Student: The target is a protein encoded in hypervariable junctions of pilus gene clusters, from Bacillota: MGKDLEYYLNLEYEIKLKKLSQEEGGGWFAEIPLLPGCMSDGESLEEAVENLGNAKREWIEASFELGRAIPEPTAEEFSGQLRVRMPKTLHRTLSQMAKDENVSLNQLIIHQLSKGIGYRL

The starting binder is a nanobody: QLQLVESGGGLVQPGGSLRLSCEASGSPISSAKTAWYRQAPGKQRELVAWINRKGETNYADSVKGRFTISRDNAKNTVYLQMNSLRPEDTAIYYCAAREAEFGRVRMHWGKGTPVTVSS

In silico complex, binder last:
């Protein structure tokens, strides 16, 4: 069994959603950025997502007919696990901060990194 | 390129009726969610009514029961029938249609048609 419709339908594509302002006509906009032109809207979030699912199916089916390559998400490029080496004095400082805040060292590091790069937890 | 032209505005007495037209060109109006907005002097533009691609409609509370939005796909036109007009309905009325582009929502606006309701 090759890469058929069900293969692509089961891939975890990133979906972007936007609640539309009154000046944009209201409702919700949805798209799959990796699939150019695969987008939808709806009056509710649920409707927009349902319509996006239909748009995805049609996009993939059209690609089979056209011989167009179908981009695939890089689903497992990052595990969320890594090993870090640091100076002993920094390790001590982070460990003391975690103790003072009554959290694990891992939780403290995640918080500090997120704050430093502007990532929302 | 979707383009919209409004017509049908004018001066009318309270209790009167007007029918606004929004004629589209460049794309089928049936493929866009279309709405009427209005803006009175010194106020923010407000939604009056919309009709979506499925033909479902919605109205601002201030106009329910008095205004009716409809679409004629053969004429590529959306209408706003305004009955029982009141002085507070005085505004410039704009037709707007929404198309989705890659990564963006794109609103197409007409130039507006003025409506004045006064004795």
């Amino acid at each position: 069994m090759g890469k058929d419709l069900e293969y692509y339908l089961n891939l975890e594509y990133e979906i972007k959603l936007k609640k539309l302002s009154q000046e944009e006509g209201g409702g919700w906009f949805a798209e799959i950025p990796l699939l150019p032109g695969c987008m939808s809207d709806g009056e509710s979030l649920e409707e927009a997502v349902e319509n996006l699912g239909n748009a995805k199916r049609e996009w993939i089916e059209a690609s089979f007919e056209l011989g167009r390559a179908i981009p695939e998400p890089t689903a497992e490029e990052f595990s969320g696990q890594l090993r870090v080496r640091m100076p002993k004095t920094l390790h001590r400082t982070l460990s003391q901060m975690a103790k003072d805040e009554n959290v694990s060292l891992n939780q403290l590091i995640i918080h500090q990194l997120s704050k430093g790069i502007g990532y929302r937890l | 390129q979707l383009q919209l032209v409004e017509s049908g505005g004018g001066l009318v007495q309270p209790g009167g009726s007007l029918r606004l037209s929004c004629e589209a060109s460049g794309s089928p109006i049936s493929s866009a969610k279309t709405a009427w907005y209005r803006q009175a002097p010194g106020k923010q533009r407000e939604l009056v009514a919309w009709i979506n691609r499925k033909g479902e409609t919605n109205y601002a509370d201030s106009v329910k029961g008095r205004f009716t939005i409809s679409r004629d796909n053969a004429k590529n036109t959306v209408y706003l029938q305004m009955n029982s007009l009141r002085p507070e309905d005085t505004a410039i009325y704009y037709c707007a249609a929404r198309e989705a582009e890659f990564g963006r929502v794109r609103m197409h606006w007409g130039k507006g048609t003025p409506v004045t309701v006064s004795s």

Where do they meet?

Tutor: The structures here are computed rather than measured, so every effect on binding is a prediction too. Numbering runs sequentially along each chain, not by an antibody scheme.

The target offers an acidic surface, including E24, D41, E43 and E47, and nonpolar side chains at L20, F29, P36 and M39. The binder's CDR1 and CDR2 loops mainly face acidic residues, CDR3 reaches both kinds, and framework residues Y37 and L47 meet target Q22. Each trial makes one or more swaps in the incumbent, the best design so far.

Student: The first trial is I29V. Binder I29, in CDR1, has no steady contact with the target. What happens?

Tutor: Predicted affinity is essentially unchanged, so the starting design stays. Valine makes no lasting contact either.

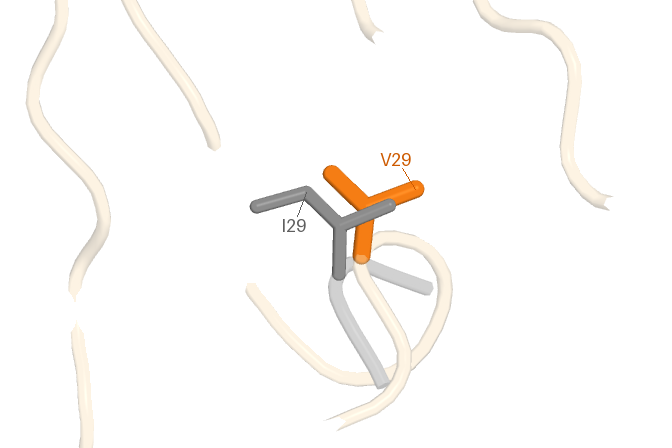
I29V, with the old side chain gray and the new one orange; target residues, blue in close-ups, are too distant to appear here. Throughout, dashed lines are the polar contacts of just the one model drawn; a bond that most other predictions lack is treated as absent in the text.

Student: What about K54Y+G103N? K54 forms a salt bridge with target E47, and the backbone of G103 hydrogen-bonds to target E31.

Tutor: This is a far poorer predicted binder. It has no reliable modeled placement, so its contacts cannot be read. Losing a charge pair or glycine's flexibility could be responsible.

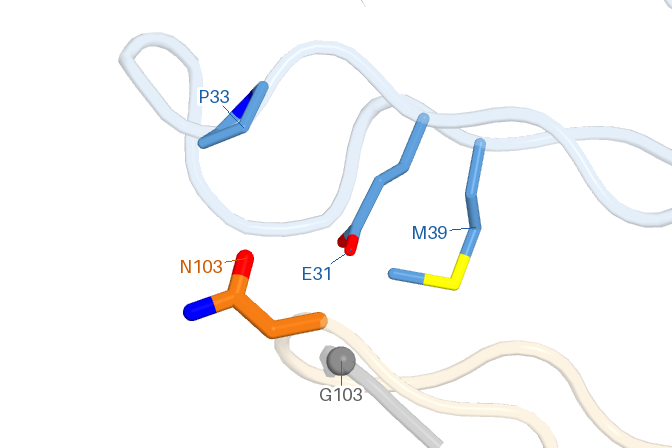
G103N with target E31, P33 and M39.

Student: In E56L+A100G, E56 sits near the like charge of target E47, while A100 rests against target F29 and M39. How does it fare?

Tutor: It comes out behind in the prediction, and its pose is uncertain. Glycine may give up nonpolar contact and loosen CDR3, but the two swaps cannot be judged separately.

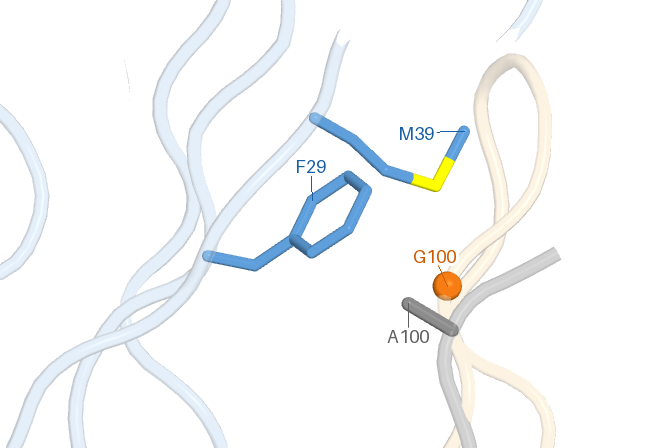
A100G with target F29 and M39.

Student: A100L+R104E changes that same alanine, along with R104, which only grazes target F29. What is the effect?

Tutor: Predicted affinity increases greatly, and both swaps enter the incumbent. L100 keeps target F29 and M39 and extends to S40 and D41. E104 still just grazes F29, and binder R98 loses its hydrogen bond to the target's G25 backbone. Leucine's fuller coverage of the strands is a plausible reason, though neither swap is tested alone.

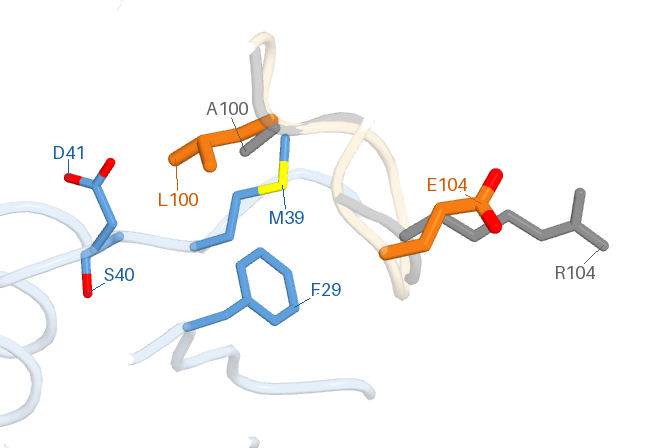
A100L+R104E with target F29, M39, S40 and D41.

Student: And K54Y by itself, replacing the lysine that pairs with target E47?

Tutor: It is predicted to bind more weakly than the new incumbent. Tyrosine lies against target N51 and hydrogen-bonds to it, but the salt bridge is gone, and binder L47 loses touch with target Q22. The new contacts apparently do not repay those losses.

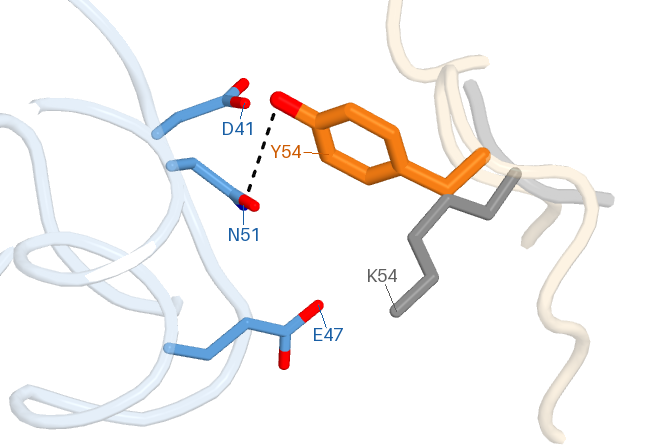
K54Y with target D41, E47 and N51.

Student: Next door in CDR2, R53 forms a salt bridge with target D41. What does R53Y do?

Tutor: The predicted effect is strongly negative, and no dependable pose emerges. The swap both removes a charge and introduces a rigid ring, and this trial cannot tell which matters.

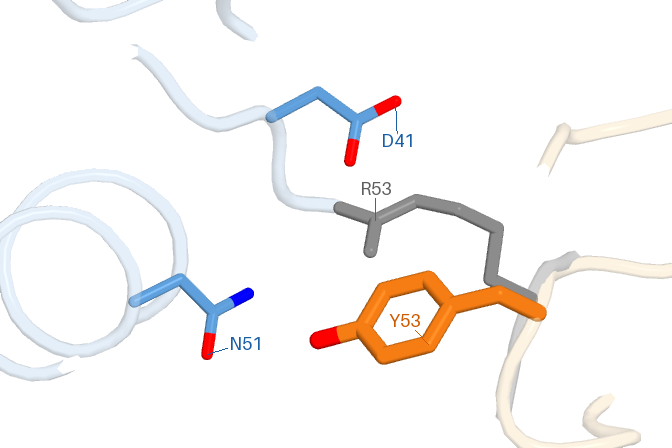
R53Y laid onto the earlier design's pose, with target D41 and N51.

Student: R98, in CDR3, also pairs with target D41. It leans against target L20 and hydrogen-bonds to the backbone of E24 and G26. How does R98N compare?

Tutor: Predicted affinity decreases sharply. The variant cannot be placed with confidence, but a short, neutral asparagine probably cannot span the partners that arginine reaches with its long stem and charged tip.

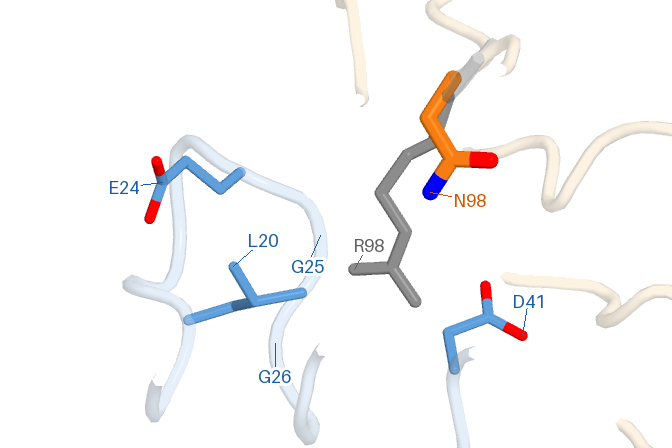
R98N laid onto the earlier design's pose, with target L20, E24, G25, G26 and D41.

Student: I29V+E101G pairs the noncontacting I29 with E101, which brushes target F29 and M39. What follows?

Tutor: The prediction is about level, so neither swap is kept. V29 stays out of contact and G101 brushes the same residues, while binder R98 gains some packing against target D41. The glutamate side chain seems to contribute little.

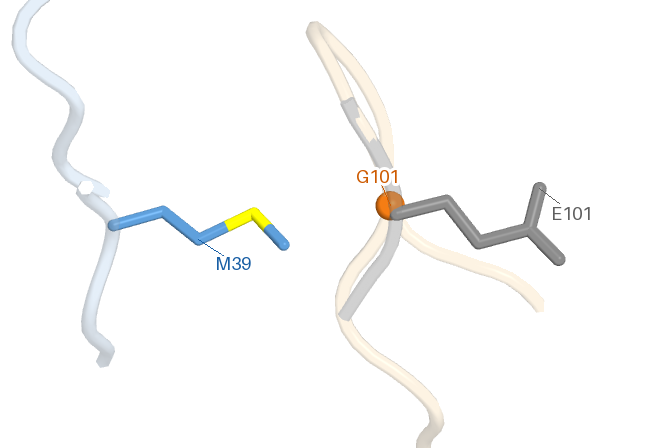
E101G with target M39.

Student: T57I+E101S changes that glutamate again, plus T57, a CDR2 residue without a steady target partner. Does anything shift?

Tutor: There is no appreciable change in predicted binding, and the incumbent stays. I57 finds no partner, and S101 only skims target F29 and M39. Both positions appear peripheral.

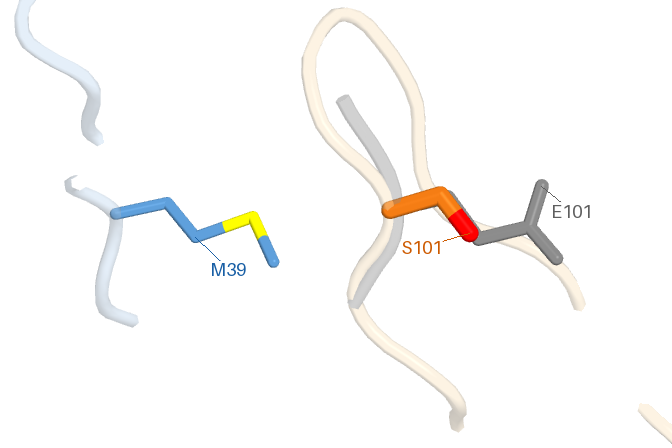
E101S with target M39.

Student: What about E56Y+G103A? It replaces the glutamate near target E47 and the glycine whose backbone bonds to target E31.

Tutor: The pair makes a poorer predicted binder. Y56 has no stable contact, A103 touches target F29 and E31 only faintly, without the hydrogen bond, and binder F102 loses target P36. Even a methyl group may disturb this part of CDR3, although Y56 could share the blame.

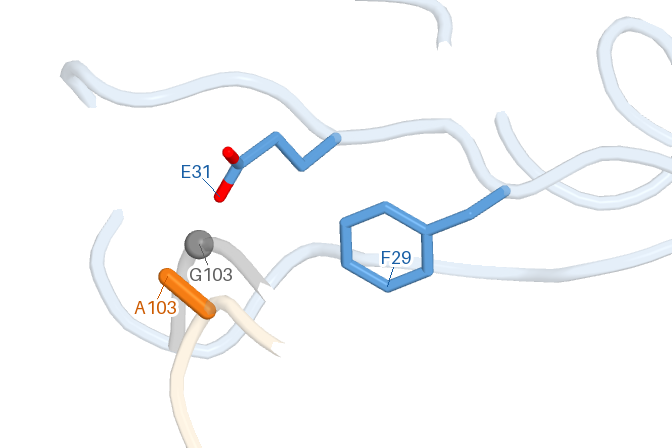
G103A with target F29 and E31.

Student: N52, in CDR2, hydrogen-bonds to target E43. How does N52K turn out?

Tutor: Its predicted effect is negative. K52 lies against E43 without that hydrogen bond and forms a salt bridge with target E47, while binder K54 loses its own bridge to E47. The added lysine seems to take over a neighbor's partner, so extra positive charge need not help on an acidic surface.

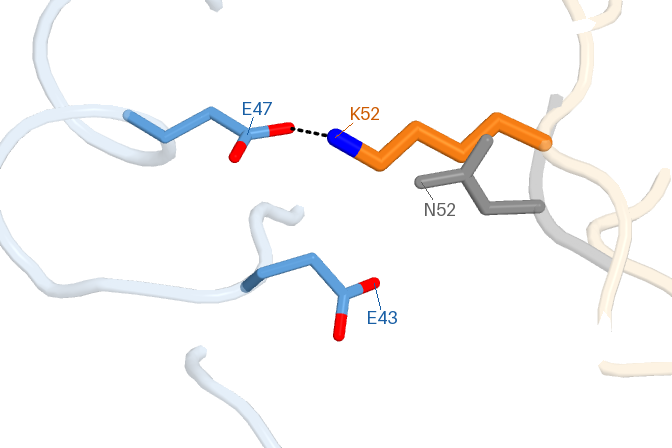
N52K with target E43 and E47.

Student: G103N+E104L alters the glycine bonded to target E31 and the glutamate that grazes target F29. What is the result?

Tutor: It falls behind the incumbent in the prediction. N103 keeps only a marginal contact with E31, and L104 still just grazes F29. Every variant replacing G103 has fared worse, which suggests glycine suits this backbone, though each carries a second swap.

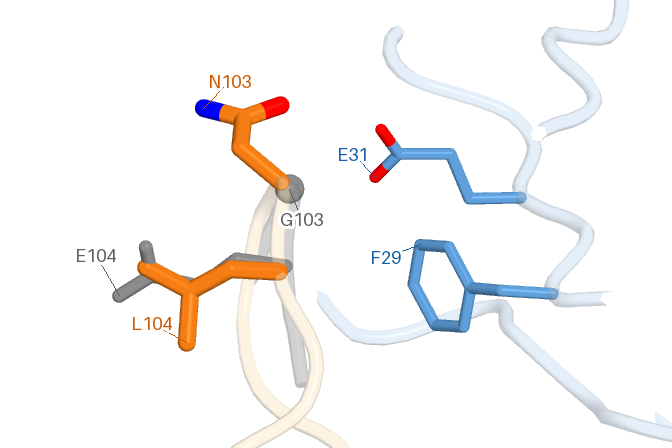
G103N+E104L with target F29 and E31.

Student: In R53P+E101I, the old arginine bridges to target D41, and the old glutamate brushes target F29 and M39. Where does this land?

Tutor: About even in predicted affinity, so the incumbent remains. P53 has no steady contact, and I101 lightly touches M39. Unless I101 compensates, the R53 salt bridge is dispensable, and tyrosine's earlier trouble may lie in accommodating its aromatic ring.

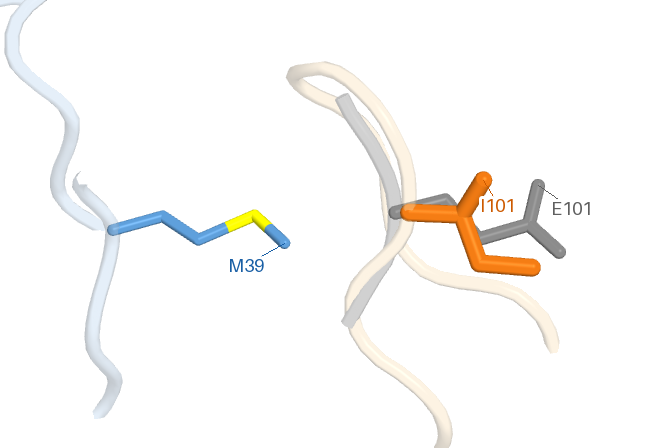
E101I with target M39.

Student: E104R+V105L restores the original arginine where E104 grazes target F29, and enlarges V105, which nestles against target L20, E24 and F29. What happens?

Tutor: Predicted binding holds steady, and neither swap is carried forward. R104 skims target M39, and L105 keeps L20 and F29. Binder R98 regains its bond to target G25, while F102 loses target P36 and G103 loses its bond to target E31. These changes may offset one another. The result also hints that L100 matters more than E104 in their joint gain, though V105L clouds the comparison.

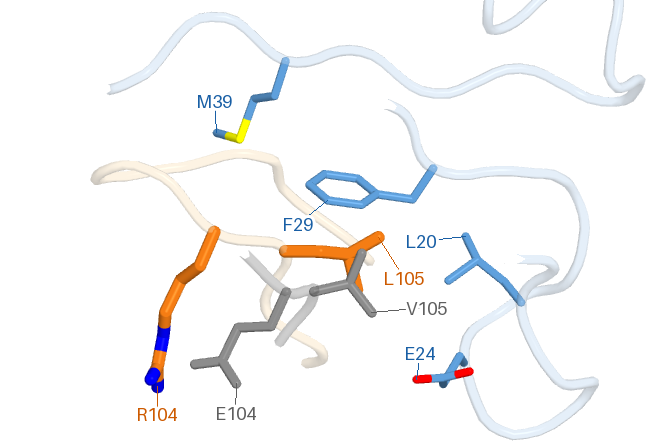
E104R+V105L with target L20, E24, F29 and M39.

Student: I29V+E56K combines the noncontacting position with a charge reversal beside target E47. How does it compare?

Tutor: The predicted effect is roughly neutral, leaving the incumbent in place. Neither new residue makes a steady contact. Removing a like charge might be expected to help, but that repulsion apparently costs little, and lysine forms no salt bridge.

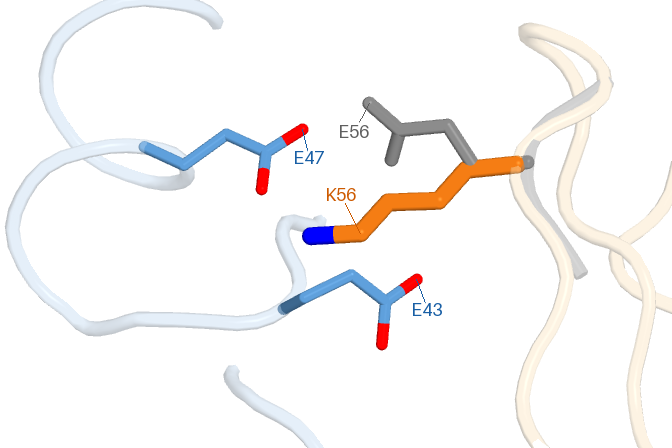
E56K with target E43 and E47.

Student: What does R53H do to the arginine paired with target D41?

Tutor: This variant is predicted to bind far more weakly, with no trustworthy pose. Histidine and tyrosine are both aromatic, whereas the tolerated proline is compact. Shape may therefore matter more than charge here, but the contacts do not settle it.

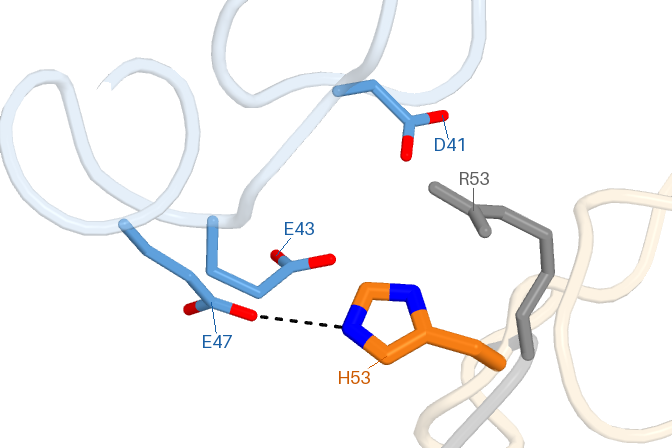
R53H with target D41, E43 and E47.

Student: In K33H+E101Y, CDR1's K33 forms a salt bridge with target E43 and a hydrogen bond to the backbone of target G25. E101 brushes target F29 and M39. What is the outcome?

Tutor: Predicted affinity decreases. H33 rests against G25 but makes neither polar interaction, while Y101 keeps the same faint contacts. Since position 101 tolerates several other residues, losing lysine's reach and charge is the likelier cause.

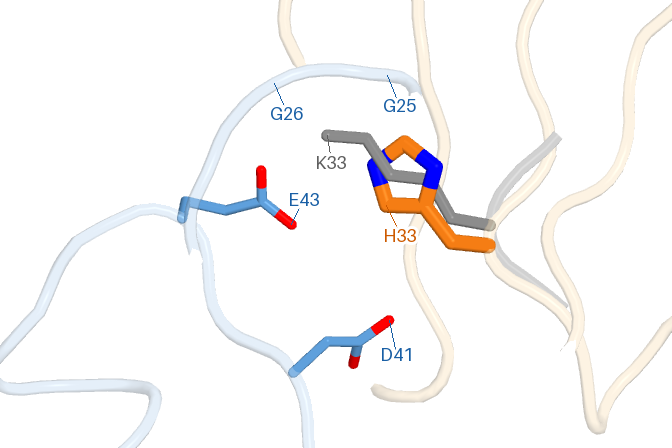
K33H with target G25, G26, D41 and E43.

Student: F102, in CDR3, lies against target P36. What about F102I?

Tutor: It comes out ahead in the prediction and becomes the incumbent. I102 keeps P36 and also meets target G37. The smaller, branched side chain probably fits this target loop more closely than a flat ring does.

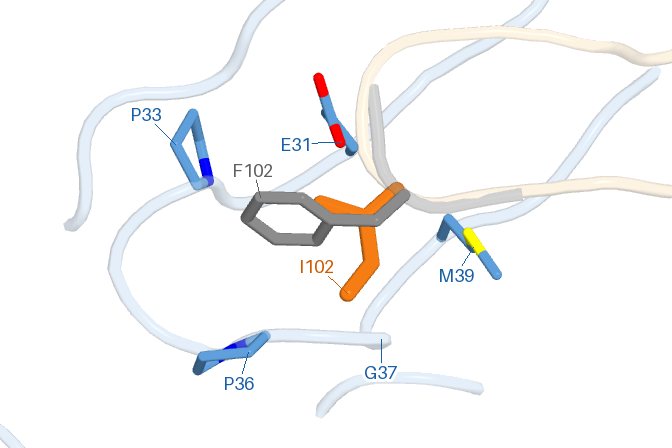
F102I with target E31, P33, P36, G37 and M39.

Student: Which design is best overall?

Tutor: The one carrying A100L+F102I+R104E: QLQLVESGGGLVQPGGSLRLSCEASGSPISSAKTAWYRQAPGKQRELVAWINRKGETNYADSVKGRFTISRDNAKNTVYLQMNSLRPEDTAIYYCAARELEIGEVRMHWGKGTPVTVSS

It is a far better predicted binder than the starting design, although confidence in its modeled interface is only moderate. That interface also includes a salt bridge from framework R45 to target E23.

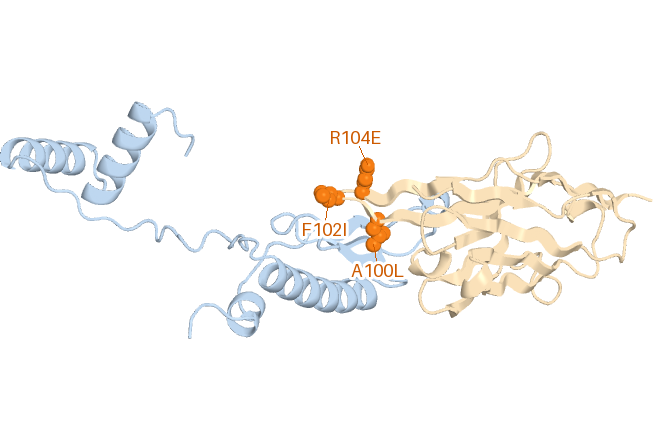
The whole final complex, with the target pale blue, the binder pale orange and the side chains changed by A100L+F102I+R104E as orange spheres.

Student: So what does this target want from a binder?

Tutor: The predictions favor aliphatic side chains in CDR3: leucine at 100 over target F29 and M39 through D41, isoleucine at 102 against target P36 and G37, and valine or leucine at 105 by target L20 and F29. The gain from I102 is shown by a single swap, whereas L100 arrives together with E104.

They also favor well-placed polar partners for the acidic surface. Binder R98 links target D41 to the backbone of E24 and G26, K33 and N52 engage target E43, and K54 pairs with target E47. Glycine appears best at binder position 103, beside target E31. Binder positions 29, 57 and 101 look tolerant, and reversing the charge at 56 makes little evident difference.

The changes to avoid, by these predictions, are shortening R98 to asparagine, putting aromatic rings at 33, 53 or 54, giving 103 a side chain, and adding a lysine at 52 that competes for an acid already paired.